# Shaping a minibinder to an acidic, tyrosine-studded surface

This site on the DUF3795 domain-containing protein from Desulfitobacterium poses a mixed chemical problem. Its acidic side chains prefer water or a positive partner, while the tyrosine rings among them offer surfaces to bury. An 88-residue minibinder has to accommodate both. Nothing here is measured in a lab: every structure and outcome is a computed prediction.

Target sequence: MAIWRLMIMDKDLTSFCGLWCNDCIPGNEKLYALASELYQLLMDIDFKDYVKIKSQKVAEFRDYDIFINVLEAFEKLHCYNYCRKGPCSEAGCAQSCKVRVCAIKKGLEGCWECNAYFSCEYIAEMQLFHPDIKHNLAMIKELGTDNWQERRGRHYNWSKQLGIRFTP

Starting binder: SLKFPLFRFRRAEKYLLASGGESQRALEAFQRAHRQLKRAAKRARRKVRQGRMSPADGAKVVGSYKKADRRYNRVMRQVARWARERAQ

Computed backbone of the complex, before any changes:
Amino acid sequence: MAIWRLMIMDKDLTSFCGLWCNDCIPGNEKLYALASELYQLLMDIDFKDYVKIKSQKVAEFRDYDIFINVLEAFEKLHCYNYCRKGPCSEAGCAQSCKVRVCAIKKGLEGCWECNAYFSCEYIAEMQLFHPDIKHNLAMIKELGTDNWQERRGRHYNWSKQLGIRFTP
Amino acid sequence: SLKFPLFRFRRAEKYLLASGGESQRALEAFQRAHRQLKRAAKRARRKVRQGRMSPADGAKVVGSYKKADRRYNRVMRQVARWARERAQ
């Protein structure tokens, strides 16, 4: 059964700078749920004690403590609040994001309401990692926060993942 | 070794309170961190019985859990109060 669905955009998922918050790694709830479950399971079964036995045969287990430190770091990145609700992490999308601060100071719903967004230096800095951010702002301005998600562009410059295209 | 579970607990608490109890993500993380601390205290008690952890170290872990548990209950009562006020 093929299910084609139009996702109605939650306004809270549209960042001030023109990103869909669920495309952000800090906003990927599945990632953090899986990391938390793995961490808890490893603690519950005392896997570290097993590593002491197996590290002679499986050399990678010598790095188990480093692995646990990395797994723990995921929580520092996890975004509990979307961009619009405040800073989301101390290590991820930071508390002093210039774009967010500027939009809030100007009383804007987001940068798509700023007359200068296309030439903005703050947006240009974001564009280094979010290549289609100006395209997204144009789509939000045209379609509104409830309808732009199907027209969003590429989220990260290293990702080949694109938003859903409207054009056949 | 409760340093990181307590970090998770405090972080989730911070965002939950800042949201007036309305952040579902923070609420779920707070509940999860509380369960993780409880399980860590249970593991510590078992390890002390087995001679794999000193009684002093076990007491630190259990004491940290008990302190977090009291804080958890206070915060959850505040969250419940906010939810009732919003429903009026």

Each design makes one or two swaps in the current lead, initially the starting binder, and is compared with it.

## The second helix and its partners

The first swap, p.Gln36Met, replaces a binder glutamine that hydrogen-bonds to target Ser36 and Gln40. It is a predicted gain for binding and becomes the current lead. Methionine rests against target Ser36, and binder Ser23 gains a hydrogen bond to target Asn81. Perhaps glutamine's bonds hardly repay the cost of shedding water.

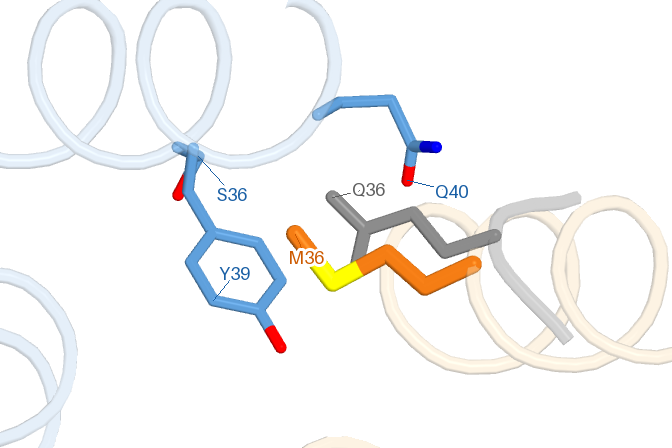
The p.Gln36Met swap, with the old side chain gray, the new one orange, and target Ser36, Tyr39 and Gln40 blue. Each close-up shows one of several predicted models, with close polar atoms joined by dashes; only those that persist from model to model count as bonds in the text.

Next, p.Pro5Ser and p.Ala26Met change a proline grazing target Tyr39 and an alanine lying against target Tyr80. The pair greatly weakens predicted binding. The binder cannot be placed reliably, so there are no new contacts to interpret. Crowding by methionine is plausible, but either swap could be responsible.

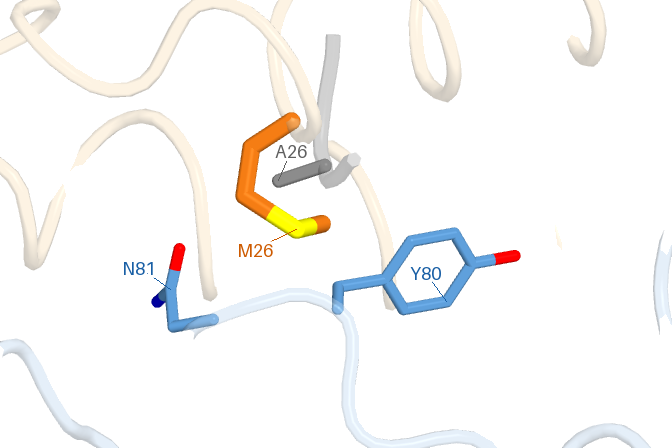
The p.Ala26Met swap beside target Tyr80 and Asn81.

The p.Arg25Pro swap removes an arginine that pairs with target Glu29, touches Tyr80 and Tyr82, and hydrogen-bonds to the backbone of Gly27 and Cys79. Predicted affinity decreases. Proline keeps only a contact with Glu29, and the lost polar network probably explains the drop.

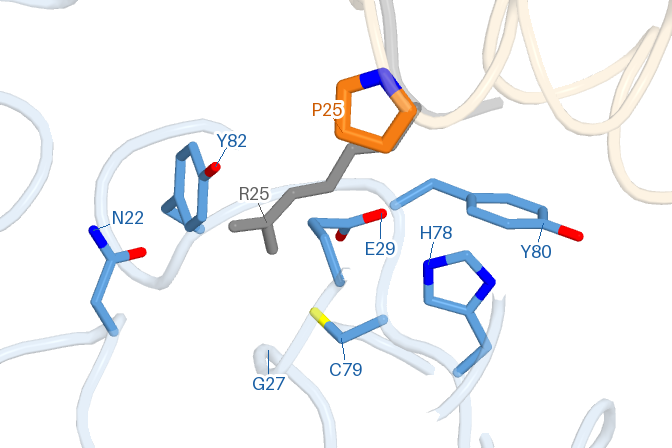
The p.Arg25Pro swap among target Gly27, Glu29, Cys79, Tyr80 and Tyr82.

## Around the target's Tyr80 loop

On the first helix, p.Lys14Ala accompanies p.Tyr15Arg. The lysine has no stable partner, while the tyrosine touches target Tyr80, Pro87 and Cys88. Engineered into the current lead, the pair loosens modelled binding. Ala14 remains unengaged, and Arg15 meets target Tyr80 and forms a salt bridge with Glu90. That bridge may not replace the ring's packing, though the swaps are not separated.

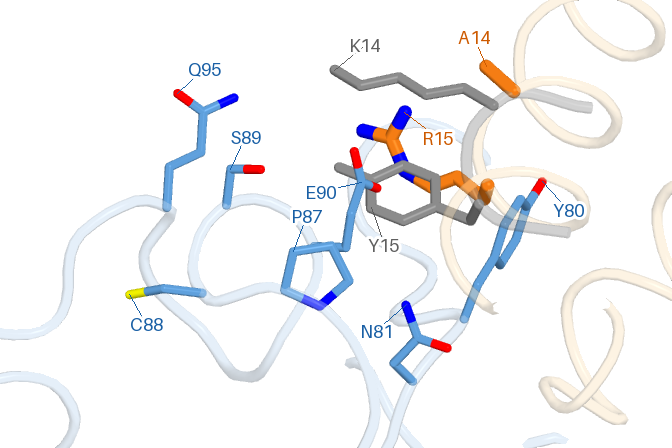
The p.Tyr15Arg and p.Lys14Ala swaps near target Tyr80, Pro87, Cys88 and Glu90.

With p.Tyr15His, which replaces that same tyrosine, the binder's predicted hold is unchanged, and the current lead stays. Histidine keeps the contact with target Tyr80 alone, suggesting that those with Pro87 and Cys88 are dispensable.

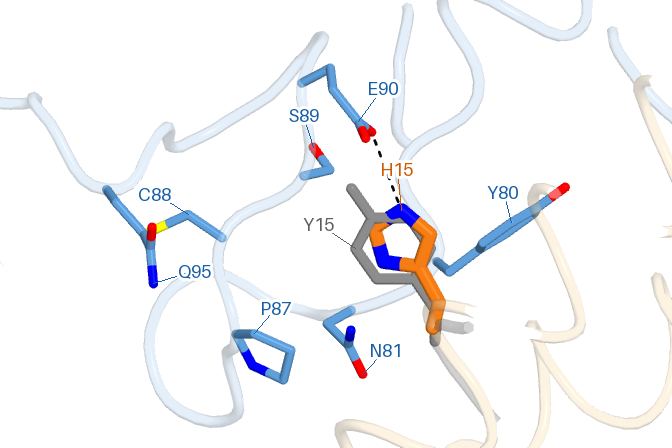
The p.Tyr15His swap near target Tyr80, Pro87 and Cys88.

Another design combines p.Ala29Arg, at an alanine touching target Tyr80, with p.Lys47His, at a lysine paired with target Asp46. It is a computed loss for binding. His47 hydrogen-bonds to Asp46, while Arg29 reaches the backbone of target Glu75, His78 and Cys79. Binder Arg11 loses its own bonds to that backbone, so the arginines may compete, although the missing lysine salt bridge could also matter.

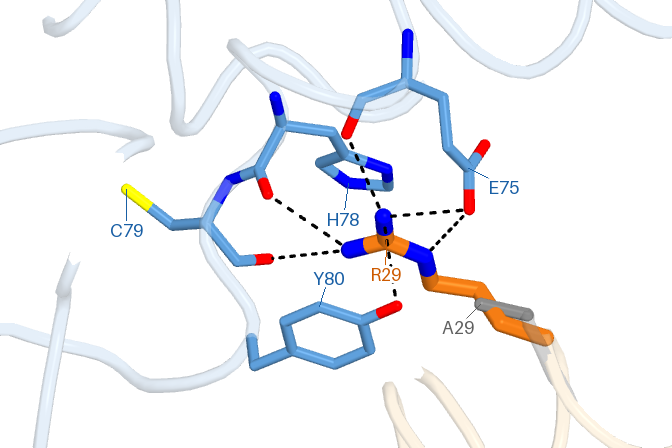
The p.Ala29Arg swap with target Glu75, His78, Cys79 and Tyr80.

Now p.Arg8Ile joins p.Tyr15His. The arginine bonds to target Ser36 and Glu75, and the tyrosine lies along target Tyr80, Pro87 and Cys88. The combination improves predicted binding, and both swaps enter the current lead. Ile8 leans against Glu75 and His15 against Tyr80. Since histidine alone is neutral, isoleucine probably earns the credit, perhaps by fitting snugly without burying a charge.

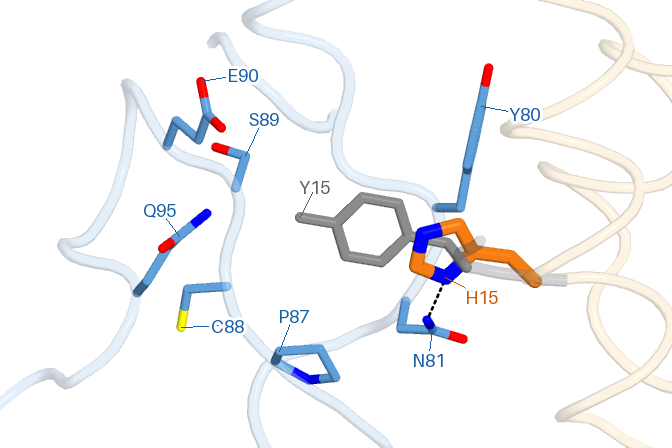
The p.Tyr15His half of the pair, with target Tyr80, Asn81 and Pro87.

The p.Ala26Thr swap enlarges a binder methyl group that sits against target Tyr80. Relative to the current lead, computed affinity decreases sharply. Threonine only skims Tyr80 and Asn81, and binder Phe4 loses contact with target Glu75. A branched side chain probably cannot settle into alanine's space.

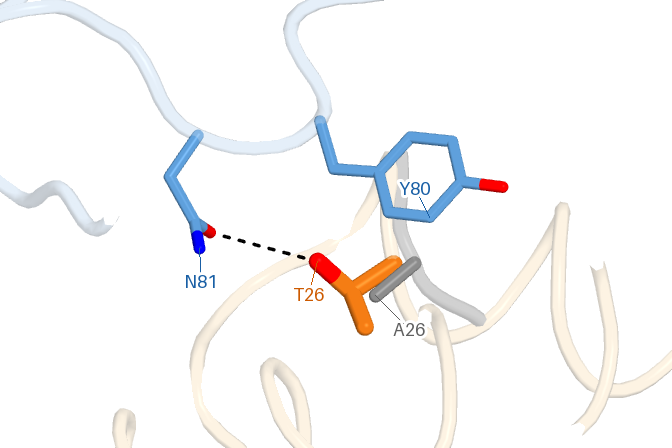
The p.Ala26Thr swap beside target Tyr80 and Asn81.

## The flanks of the interface

In a binder loop, p.Glu22Ile replaces a glutamate that just brushes target Leu6. Built into the current lead, it preserves predicted binding and is not kept. Isoleucine finds no lasting partner, so this position seems to contribute little.

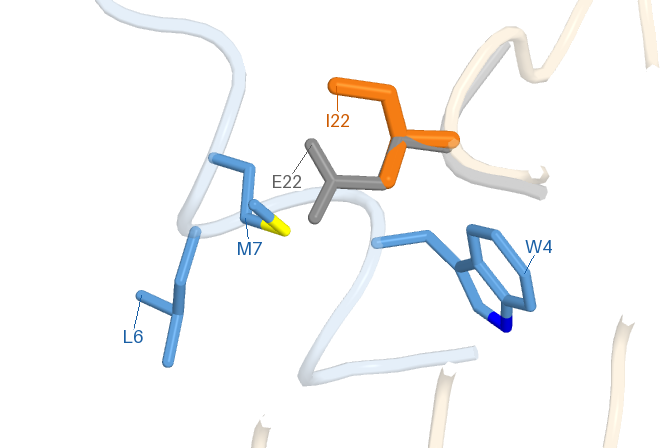
The p.Glu22Ile swap near target Trp4, Leu6 and Met7.

The p.Phe4Lys swap removes a ring nestled against target Tyr39, Glu72 and Glu75. The binder's modelled hold loosens greatly. Lysine still meets Tyr39 and Glu72 and adds a hydrogen bond to the backbone of target Leu71, but a flexible, charged chain is probably a poor substitute for a broad aromatic face.

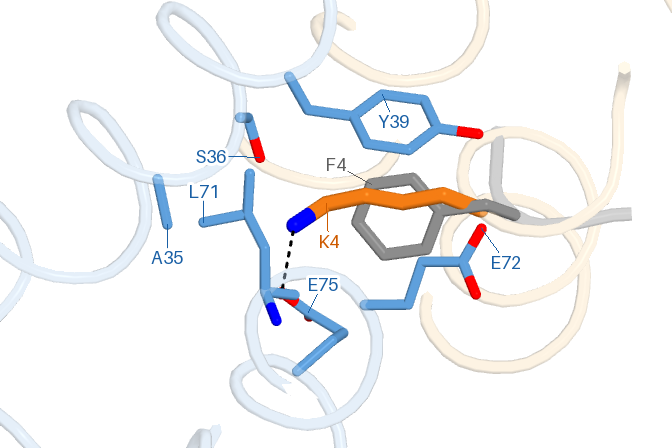
The p.Phe4Lys swap among target Tyr39, Leu71, Glu72 and Glu75.

At a glutamine with no consistent target contact, p.Gln24Pro is predicted to be binding-neutral and is not carried forward. Proline lightly grazes target Trp4. It is likely tolerated because the first turn of a helix does not need the backbone hydrogen that proline lacks.

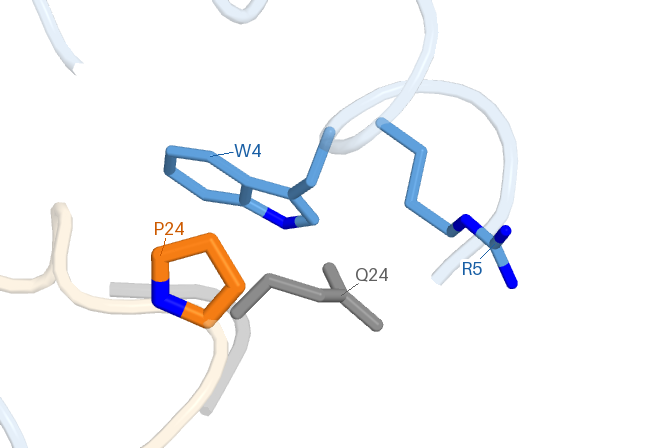
The p.Gln24Pro swap near target Trp4 and Arg5.

## Along the target's helices

With p.Phe4Ile, the ring against target Tyr39, Glu72 and Glu75 gives way to a branched hydrocarbon. This severely weakens predicted binding. Isoleucine reaches only Glu72, and binder Ala26 parts from target Tyr80. Hydrophobicity alone appears insufficient here.

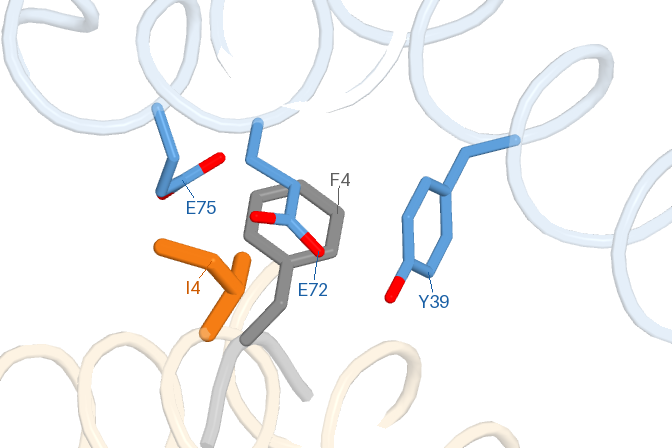
The p.Phe4Ile swap with target Tyr39, Glu72 and Glu75.

The next design pairs p.Arg11Asp with p.Met36Leu. The arginine bonds to the backbone of target His78 and lies against Tyr80, while the methionine touches target Tyr39. Expected affinity decreases. Asp11 hydrogen-bonds to Tyr80, and Leu36 meets target Tyr39 and Gln40. Aspartate cannot donate to a backbone carbonyl and brings negative charge near target Glu75, making it a plausible but unproven cause.

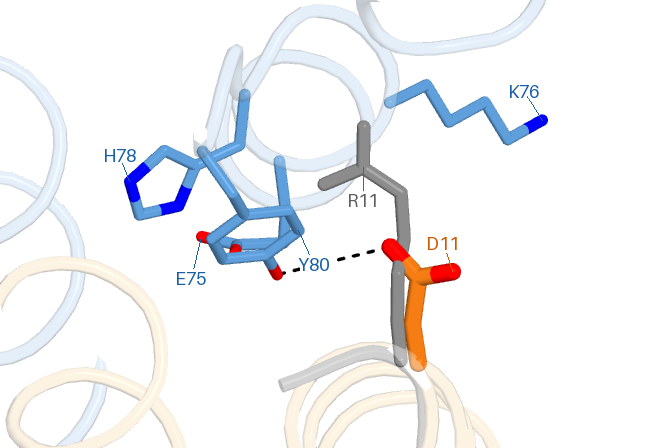
The p.Arg11Asp swap near target Glu75, His78 and Tyr80.

The p.Arg32Pro swap replaces an arginine resting on target Ala33. Introduced into the current lead, it loosens computed binding. Proline makes no persistent contact, and binder Met36 shifts from target Tyr39 to Ser36 and Gln40. This far into the binder's second helix, proline probably distorts the backbone.

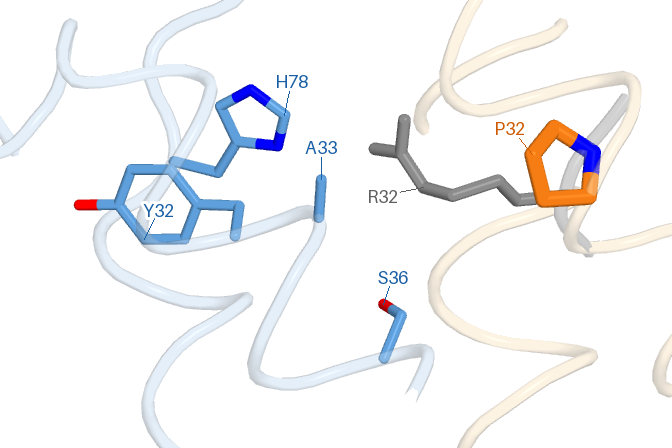
The p.Arg32Pro swap near target Tyr32, Ala33 and Ser36.

The p.Phe7Thr swap removes a ring lying across target Glu75 and Lys76. The binder's predicted hold tightens, making this the current lead. Threonine scarcely reaches Glu75, but binder Arg11 now settles against that glutamate. A smaller side chain may let its neighbours seat better.

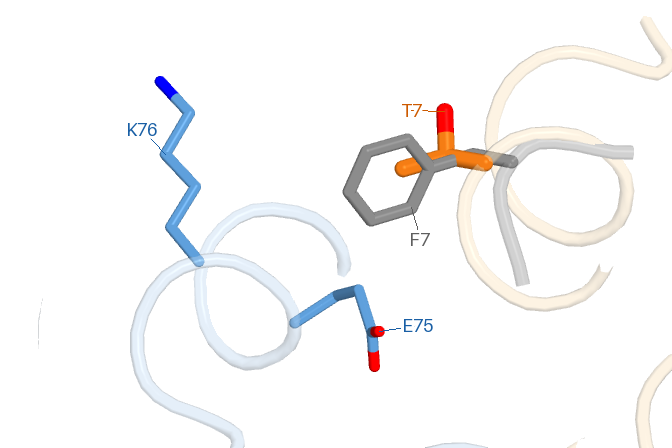
The p.Phe7Thr swap beside target Glu75 and Lys76.

Next, p.Ile8Leu exchanges the isoleucine against target Glu75 for its isomer. It is a large predicted loss for binding. Leucine still touches Glu75, but binder Arg11, Ala12 and His15 lose contacts with target Glu75, Tyr80 and Asn81, respectively. Where the side chain branches seems to affect how the whole helix sits.

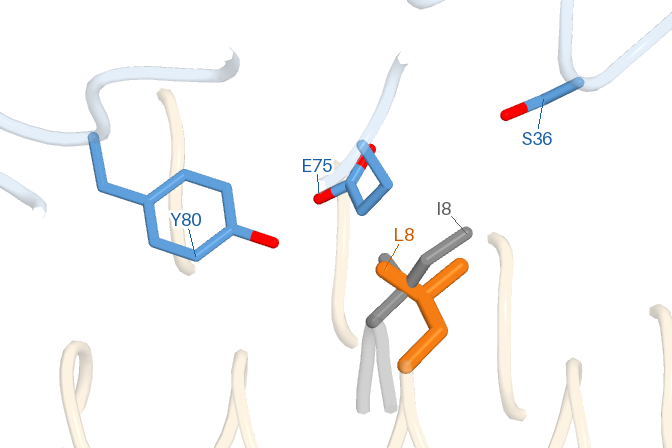
The p.Ile8Leu swap with target Ser36, Glu75 and Tyr80.

Together, p.Phe4Leu and p.Ala29Leu replace the ring against target Tyr39 and Glu72 and an alanine against target Tyr80. They strongly weaken modelled binding. Leu4 keeps both partners and adds target Glu75, while Leu29 meets target His78 and Tyr80. Binder Arg11, Ala12 and Arg25 all lose contacts. The missing ring, crowding near Tyr80, or both could be responsible.

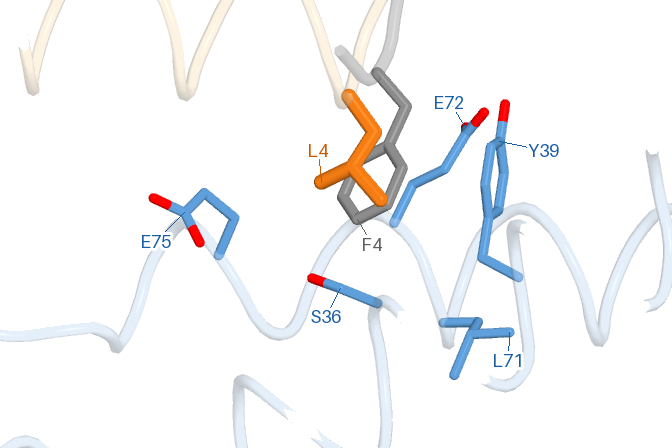
The p.Phe4Leu swap among target Tyr39, Glu72 and Glu75.

The p.Thr7Trp swap puts a large ring where threonine only brushes target Glu75. Predicted affinity decreases against the current lead. Tryptophan covers target Glu75 and Lys76, but binder Arg11 loses its packing and backbone hydrogen bond with Glu75. As with phenylalanine, bulk here seems to come at Arg11's expense.

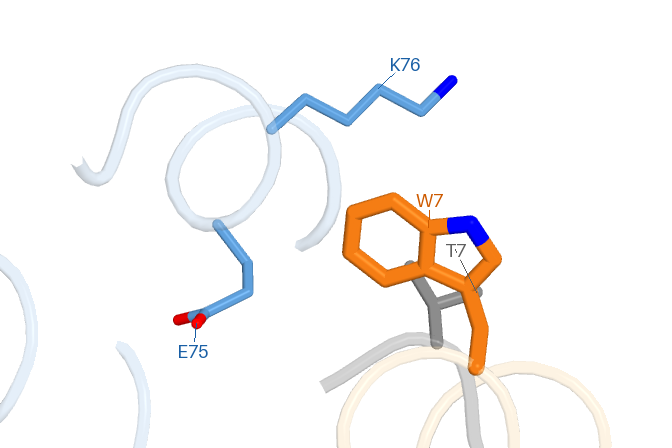
The p.Thr7Trp swap beside target Glu75 and Lys76.

## The interface as a whole

The best design of the series carries p.Phe7Thr, p.Arg8Ile, p.Tyr15His and p.Gln36Met. It is predicted to bind far better than the start, with a confidently modelled interface.

Final binder: SLKFPLTIFRRAEKHLLASGGESQRALEAFQRAHRMLKRAAKRARRKVRQGRMSPADGAKVVGSYKKADRRYNRVMRQVARWARERAQ

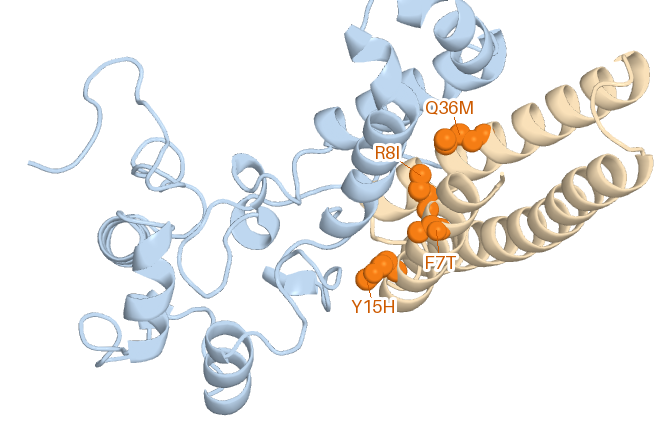
The final complex, with the target pale blue, the binder pale orange, and side chains that differ from the start as orange spheres.

The predictions favor a binder that surrounds target Tyr80 with small alanines at positions 12, 26 and 29, flanked by Arg11 and Arg25, which bond to the target's backbone. Binder position 15 accepts either tyrosine or histidine.

Against the target's helices, they favor specific shapes on the binder: phenylalanine at 4, a small residue such as threonine at 7, isoleucine at 8 and methionine at 36. Binder Arg39, Arg43, Arg46, Lys47 and Arg52 complement target Asp44, Asp46 and Asp49, though no design tests these charges in isolation. Binder positions 22 and 24 look more forgiving.

The same predictions argue against removing the ring at binder position 4, adding bulk at 7 or 26, using leucine at 8, and placing proline at 25 or 32. Larger residues at 29 and an acid at 11 also look unfavorable, though that evidence comes only from paired swaps.